The starting design was a 93-residue minibinder that laid its second and third helices across a largely helical patch of D,D-heptose 1,7-bisphosphate phosphatase from an unclassified member of the Elusimicrobiota. All structures and binding outcomes described here were computed, and none came from an assay.

Target sequence: MKPAVFLDRDGTINHNRPGAYLTHPRNLKLYADAFKALRLIAGLGYQLIVVSNQSGVGRGFMTLARSKAINNKLVSGLRAKGIALDGVYFCPHKPEDKCRCRKPGRGLADEALRHHAIDLRRSLVIGDKVSDMELADALGVRAVFLKSGEGKGQLKKYPEKLKNRVVKTGILAAARWLKNNL

Starting binder sequence: SSGLSDEEAREEILRHIKIMEEEFAEVERKVKEKIKKDPVLKLVFLELRDLLETIIREGKEGLKNPAKFIKIAREEFEIFKELVRELLEYAEQ

Structure prediction before any mutation:
Amino acid sequence: MKPAVFLDRDGTINHNRPGAYLTHPRNLKLYADAFKALRLIAGLGYQLIVVSNQSGVGRGFMTLARSKAINNKLVSGLRAKGIALDGVYFCPHKPEDKCRCRKPGRGLADEALRHHAIDLRRSLVIGDKVSDMELADALGVRAVFLKSGEGKGQLKKYPEKLKNRVVKTGILAAARWLKNNL
Amino acid sequence: SSGLSDEEAREEILRHIKIMEEEFAEVERKVKEKIKKDPVLKLVFLELRDLLETIIREGKEGLKNPAKFIKIAREEFEIFKELVRELLEYAEQ
């Protein structure tokens, strides 16, 4: 079994403005260093599992099909650069739905664990939100917090929740940290 | 939103569904053996199938108010066709 990195999508792999929803595949724009970062992580023997909250679906800003299409574009775009995602999972619910899949709940990661042979003990979470850190705690794994996307705002708003976390500027810095902290 | 009647919008949505179903059947035929040997192609194929099933389900629900749904349907049709093209380009490498 191989370990996995559970990756947030928006603000971690692709650009997103805080408070806005990505609602069309043509607007999916990856960070320039995401390709190198994901390639490095995969080269260390990690599976790449995307787990994201997509409450724009539940709030009515886009259809479920549209959210799926954006993820399909992500998969194909990374594949065109030689990067294979092992799985993509997302929660379409709004917070008020109190579902099990929305992070910091572990439902998306549990689904990935059912479909992939994952060595959870060696796995970790990378994301730009407190909910990603809390997901890692629920799974009992390491985490890396990113200052990209919403990360800087999260640090200001929730300093106590983030004071003991590994913090990096973005996904490539996190990948390099992982290489040096296997 | 386009000036289409409900009946014209309904007919277009149903036509798009039929075209997408036919295109996906061709995709499946072309990649059937390749996906056994290429896990990334298999993932892309399965996600495209799931997307199509979702588009069809939402399109049939949209037939309750086709003139309001037609703009969404047109965009999803074009997006699906682009994703088909990308999958086939990858499969033919």

From the binder's second helix, Leu51 rested on target Ala65 and Ala69, Asp50 and Thr54 engaged target Lys68, and Glu58 hydrogen-bonded to the backbone of target Leu64 and Ala65. From the third helix, Ile79 and Leu83 supplied nonpolar packing, Glu76 hydrogen-bonded to target Thr63, and Glu75, Glu82 and Glu86 formed salt bridges, the first with target Arg66 and the others with target Lys73. This design was the first baseline, and a variant replaced the baseline only when predicted to bind better.

The model estimated that Arg57Val + Tyr90Glu left binding about the same. Valine removed a positive charge that had lain close to target Lys68, but made no lasting contact itself. At binder position 90, the tyrosine's packing and hydrogen bond with target Arg79 gave way to a salt bridge with that arginine and a contact with target Ala80. Some packing was also gained elsewhere. Gains and losses may have cancelled, or both positions may have mattered little, and the baseline stood.

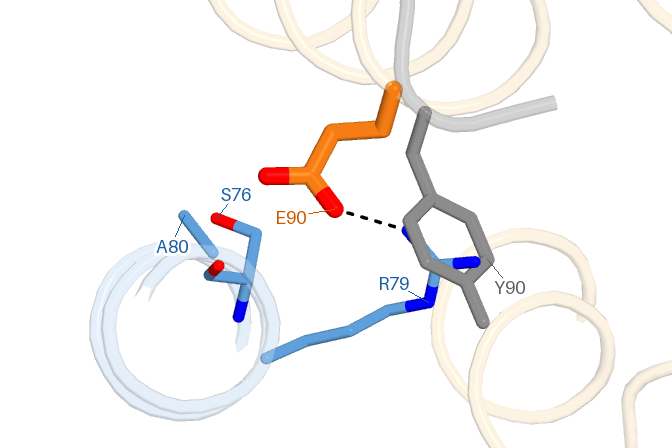
Tyr90Glu beside target Ser76, Arg79 and Ala80, with the old side chain in gray, the new one in orange and target residues in blue. Each close-up shows one of several predicted models, with close polar atoms joined by dashes; the text follows the consensus of the predictions, so the two can differ.

Applied to the baseline, Leu51Ile + Glu76Val was predicted to be severely detrimental to binding. The variant could not be placed reliably on the target, so its new contacts were unknown. Isoleucine branches closer to the backbone than leucine and may have fitted poorly over target Ala65 and Ala69, while valine could not reproduce the glutamate's hydrogen bond to target Thr63. Either substitution, or both, could have been responsible.

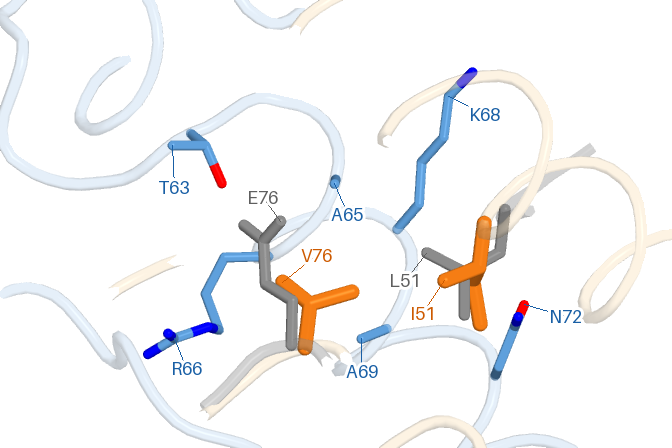
Leu51Ile + Glu76Val laid onto the baseline pose, with target Thr63, Ala65, Arg66, Lys68, Ala69 and Asn72.

A single substitution was made to the binder, Asp50His, and the computed outcome was a steep decline in binding. The aspartate had both lain against target Lys68 and formed a salt bridge with it, whereas histidine only grazed the lysine. A mostly neutral ring was probably a poor replacement for a carboxylate beside this positive charge.

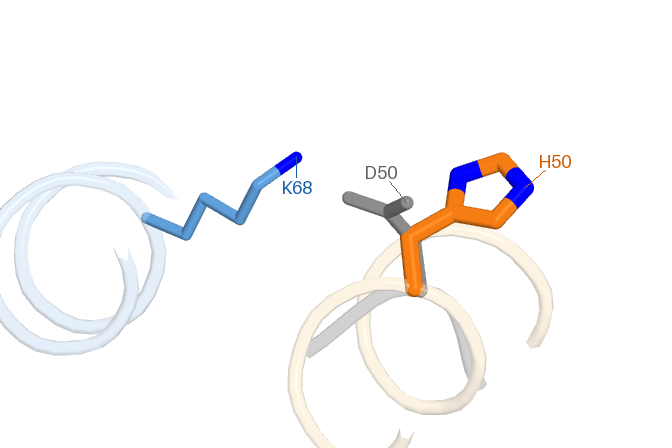
Asp50His beside target Lys68.

The binder was altered by Leu51Lys, and its predicted grip on the target was greatly loosened. Leucine had covered the methyl groups of target Ala65 and Ala69, and with lysine no dependable binding arrangement emerged. Those alanines offer nothing to compensate a buried charge, which may explain the loss.

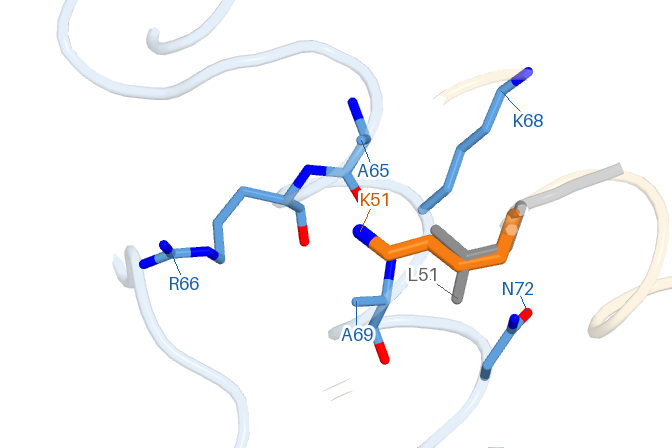
Leu51Lys laid onto the baseline pose, with target Ala65, Arg66, Lys68, Ala69 and Asn72.

The model estimated that Leu51Gln sharply diminished binding. Glutamine is uncharged and fairly close to leucine in size, yet the binder's placement again became uncertain. Charge alone therefore seemed an incomplete explanation for the lysine result. The patch formed by target Ala65 and Ala69 appeared to need a nonpolar partner, possibly one with leucine's particular shape.

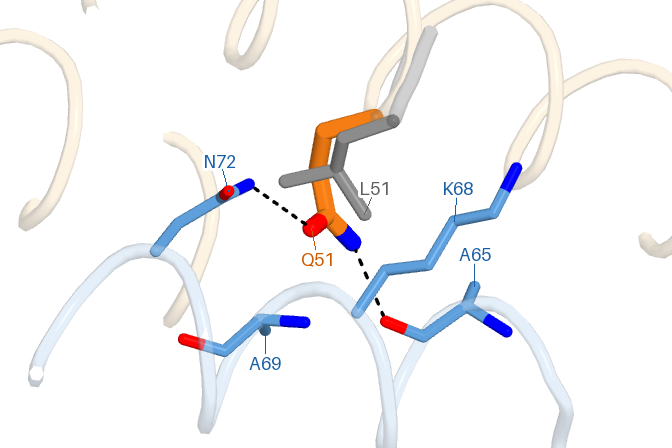
Leu51Gln with target Ala65, Lys68, Ala69 and Asn72.

Introduced into the third helix, Glu76Phe was predicted to be highly detrimental to binding. The glutamate had accepted a hydrogen bond from target Thr63, and the phenylalanine variant yielded no trustworthy complex. An aromatic ring removes both that acceptor and the negative charge while adding rigid bulk, any of which could have been costly.

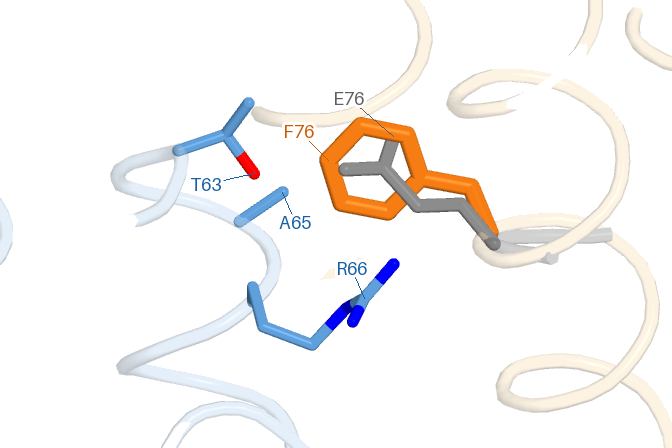
Glu76Phe superimposed on the baseline pose, with target Thr63, Ala65 and Arg66.

Another substitution was made at the same position, Glu76Thr, and the predicted outcome was a large decline in binding. Here too the binder found no well-defined position. Threonine is small and can form hydrogen bonds, so bulk and lack of polarity could not be the whole explanation at this site. The surface around target Thr63 and Arg66 more likely favored a carboxylate.

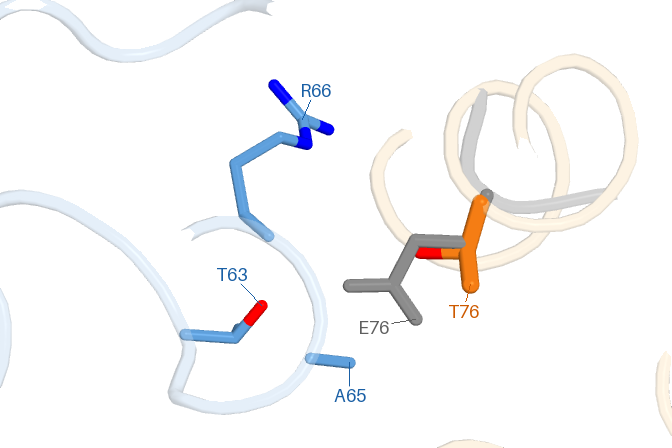
Glu76Thr superimposed on the baseline pose, with target Thr63, Ala65 and Arg66.

The binder was altered by Ile55Glu, which greatly loosened its modelled hold. Both side chains only brushed target Ala65, so the local contacts did not explain the result. Elsewhere, binder Glu47 and Glu86 lost their hydrogen bonds to target Asn72 and Ser76, respectively, and binder Ile72 came away from target Thr63. Such scattered losses suggested that the isoleucine helped to hold the binder's helices in position.

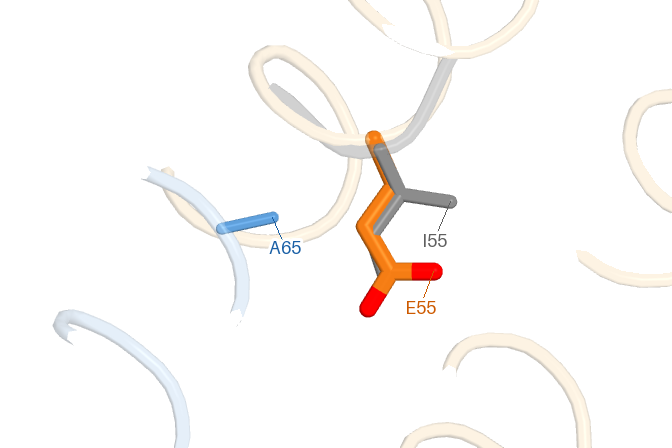
Ile55Glu beside target Ala65.

The model estimated that Glu86Asp boosted binding, and this variant became the baseline. The shorter side chain kept the salt bridge with target Lys73, although the glutamate's hydrogen bond to target Ser76 was absent from this structure. No added contact accounted for the gain. Aspartate has one fewer rotatable bond and may have held the ion pair at a smaller cost in flexibility.

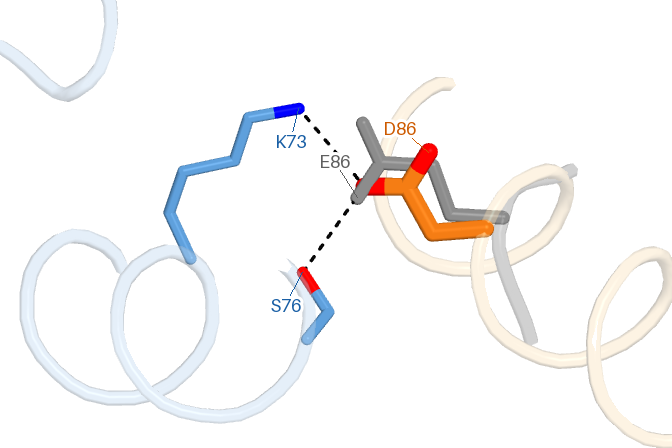
Glu86Asp with target Lys73 and Ser76.

Applied to this new baseline, Leu43Arg was predicted to be beneficial for binding, and it was carried forward. The leucine had by now only a glancing contact with target Leu85 and the target's own Asp86, whereas arginine hydrogen-bonded to the backbone of target Leu85. Its length and polar tip plausibly suited this loop. The gain came despite the loss of binder Val40's packing on target Arg79 and Ala84, and of the backbone hydrogen bond between binder Glu47 and target Asn72.

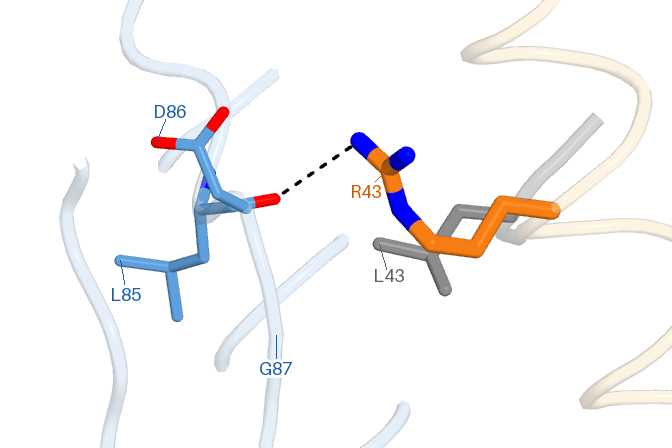
Leu43Arg with target Leu85, Asp86 and Gly87.

A paired change was made to the binder, Ile55Tyr + Asp86Gln, and the computed outcome was a severe decline in binding, with no reliable bound structure. In the baseline, binder Asp86 had paired with target Lys73 and also packed against and hydrogen-bonded to target Ser76. Glutamine removed the charge, while tyrosine put a large ring where isoleucine had scarcely reached target Ala65. Both were plausible liabilities, but their effects could not be separated.

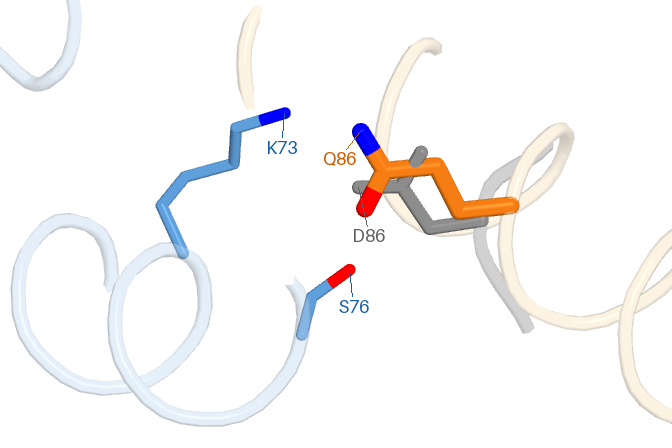
Asp86Gln laid onto the baseline pose, with target Lys73 and Ser76.

The binder was altered by Val44Gly + Glu76Asp, and its predicted grip was tightened, so both substitutions entered the baseline. Binder position 44 stayed marginal, skimming target Val75 before and target Arg79 afterward. At binder position 76, the hydrogen bond to target Thr63 was exchanged for a salt bridge with target Arg66. Binder Val40 and Glu58 also gained packing on target Arg79 and Ala65, respectively, and binder Ile72 gained a backbone hydrogen bond with target Arg66. The new ion pair agreed with a preference for a carboxylate here, although neither substitution was tested alone.

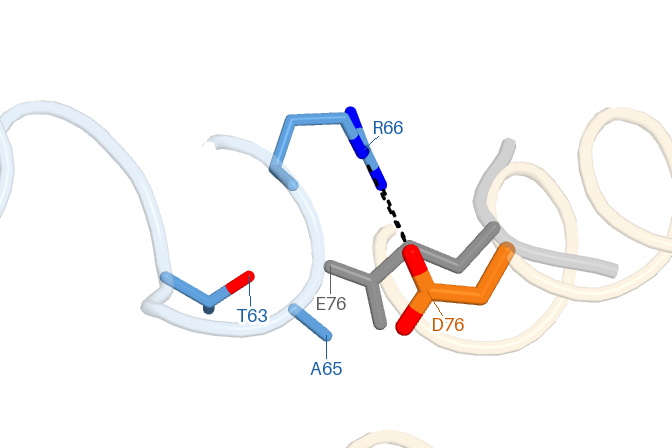
Glu76Asp with target Thr63, Ala65 and Arg66.

The model estimated that Arg57Lys did not appreciably change binding, and the baseline was retained. Arginine had sat near the like charge of target Lys68, while lysine made no persistent contact with the target. As in the earlier variant carrying valine here, relieving the apparent repulsion brought no benefit, suggesting that it was weak.

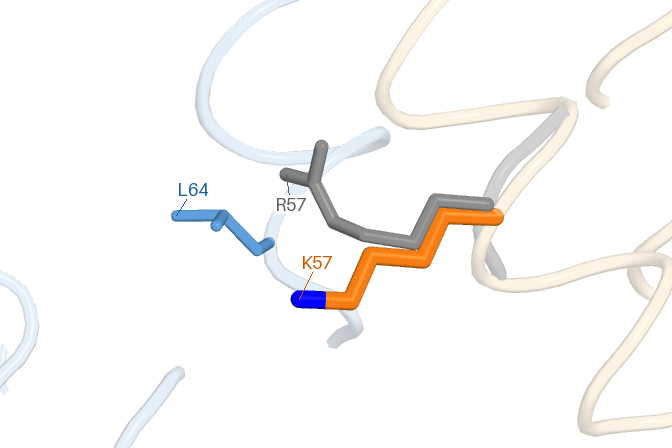
Arg57Lys with target Leu64.

Applied to the same baseline, Glu47Gly was predicted to be roughly neutral for binding and was not kept. The glutamate had only lightly touched target Asn72 and Val75. With it gone, binder Gly47 and Leu48 made backbone hydrogen bonds with target Asn72, and binder Asp50 packed against target Lys68. Glycine's low preference for helices may have offset these additions.

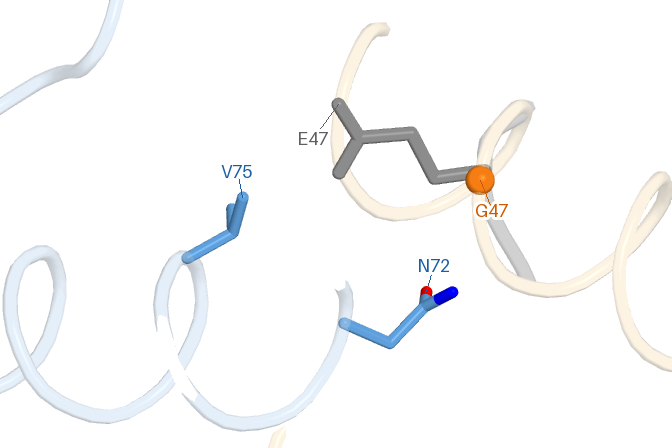
Glu47Gly with target Asn72 and Val75.

Two substitutions were made together, Glu47Asn + Arg49Lys, and the predicted outcome was essentially no change in binding. Asparagine remained as peripheral to target Asn72 and Val75 as glutamate had been, and neither residue at binder position 49 engaged the target steadily. Binder Asp50 again gained packing on target Lys68 without evident benefit, and the baseline stood.

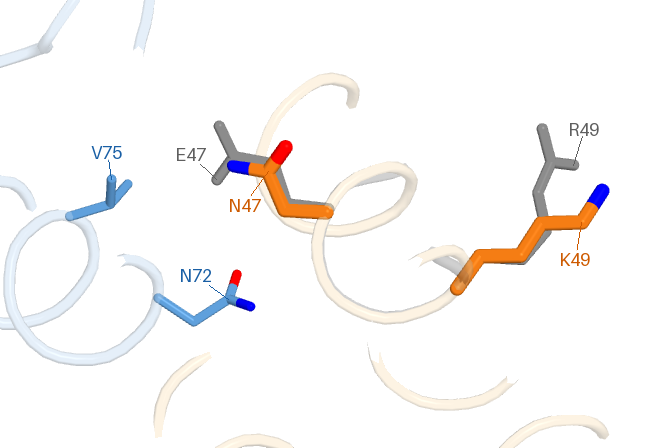
Glu47Asn + Arg49Lys with target Asn72 and Val75.

The binder was altered by Thr54Val, and its computed grip was loosened. Valine has nearly the same shape as threonine and preserved the packing on target Leu64, Ala65 and Lys68, but it lacked the hydroxyl that had hydrogen-bonded to the lysine. Binder Asp50 also lost its salt bridge to that lysine, and binder Glu58 its packing on target Ala65, although binder Arg43 gained a contact with target Asp86. The hydroxyl may thus have positioned the lysine for its acidic partner.

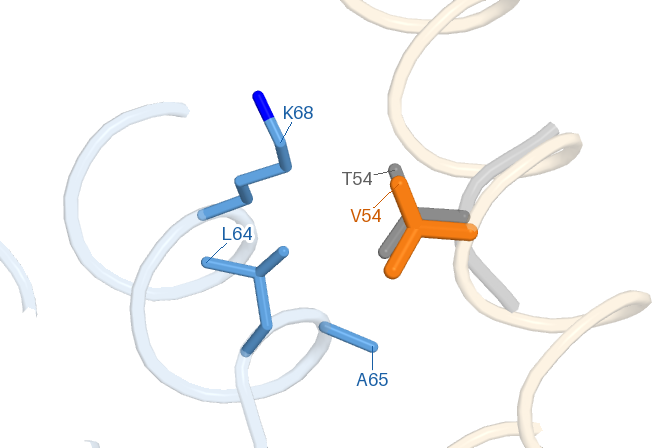
Thr54Val with target Leu64, Ala65 and Lys68.

The best design overall carried Leu43Arg + Val44Gly + Glu76Asp + Glu86Asp. It was predicted to bind far better than the starting design, and its interface was modelled with confidence.

Final binder sequence: SSGLSDEEAREEILRHIKIMEEEFAEVERKVKEKIKKDPVLKRGFLELRDLLETIIREGKEGLKNPAKFIKIAREDFEIFKELVRDLLEYAEQ

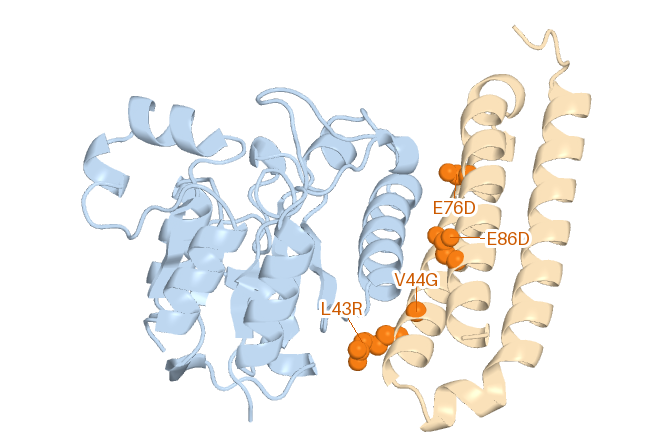
The whole final complex, with the target in pale blue, the binder in pale orange and the side chains that differ from the start as orange spheres.

Taken together, the predictions favored a binder that surrounded a nonpolar center with acidic groups facing the target's basic side chains. At the center, leucine was preferred at binder position 51, over target Ala65 and Ala69. Target Lys68 was best served by aspartate at binder position 50 together with the threonine hydroxyl at 54. Short carboxylates at binder positions 76 and 86 met target Arg66 and Lys73, although aspartate at 76 was assessed only alongside glycine at 44. Arginine was favored at binder position 43, even though its hydrogen bond to the target loop did not persist in the final structure. Binder Glu58, Ile72, Glu75, Ile79, Glu82 and Leu83 also formed part of the interface but were never varied.

Binder positions 47, 49, 57 and 90 tolerated the substitutions tried. The predictions disfavored a polar or charged residue at 51, loss of the carboxylate at 50 or 76, and loss of the hydroxyl at 54. They also disfavored an acid in place of binder Ile55, a residue that appeared important despite hardly meeting the target.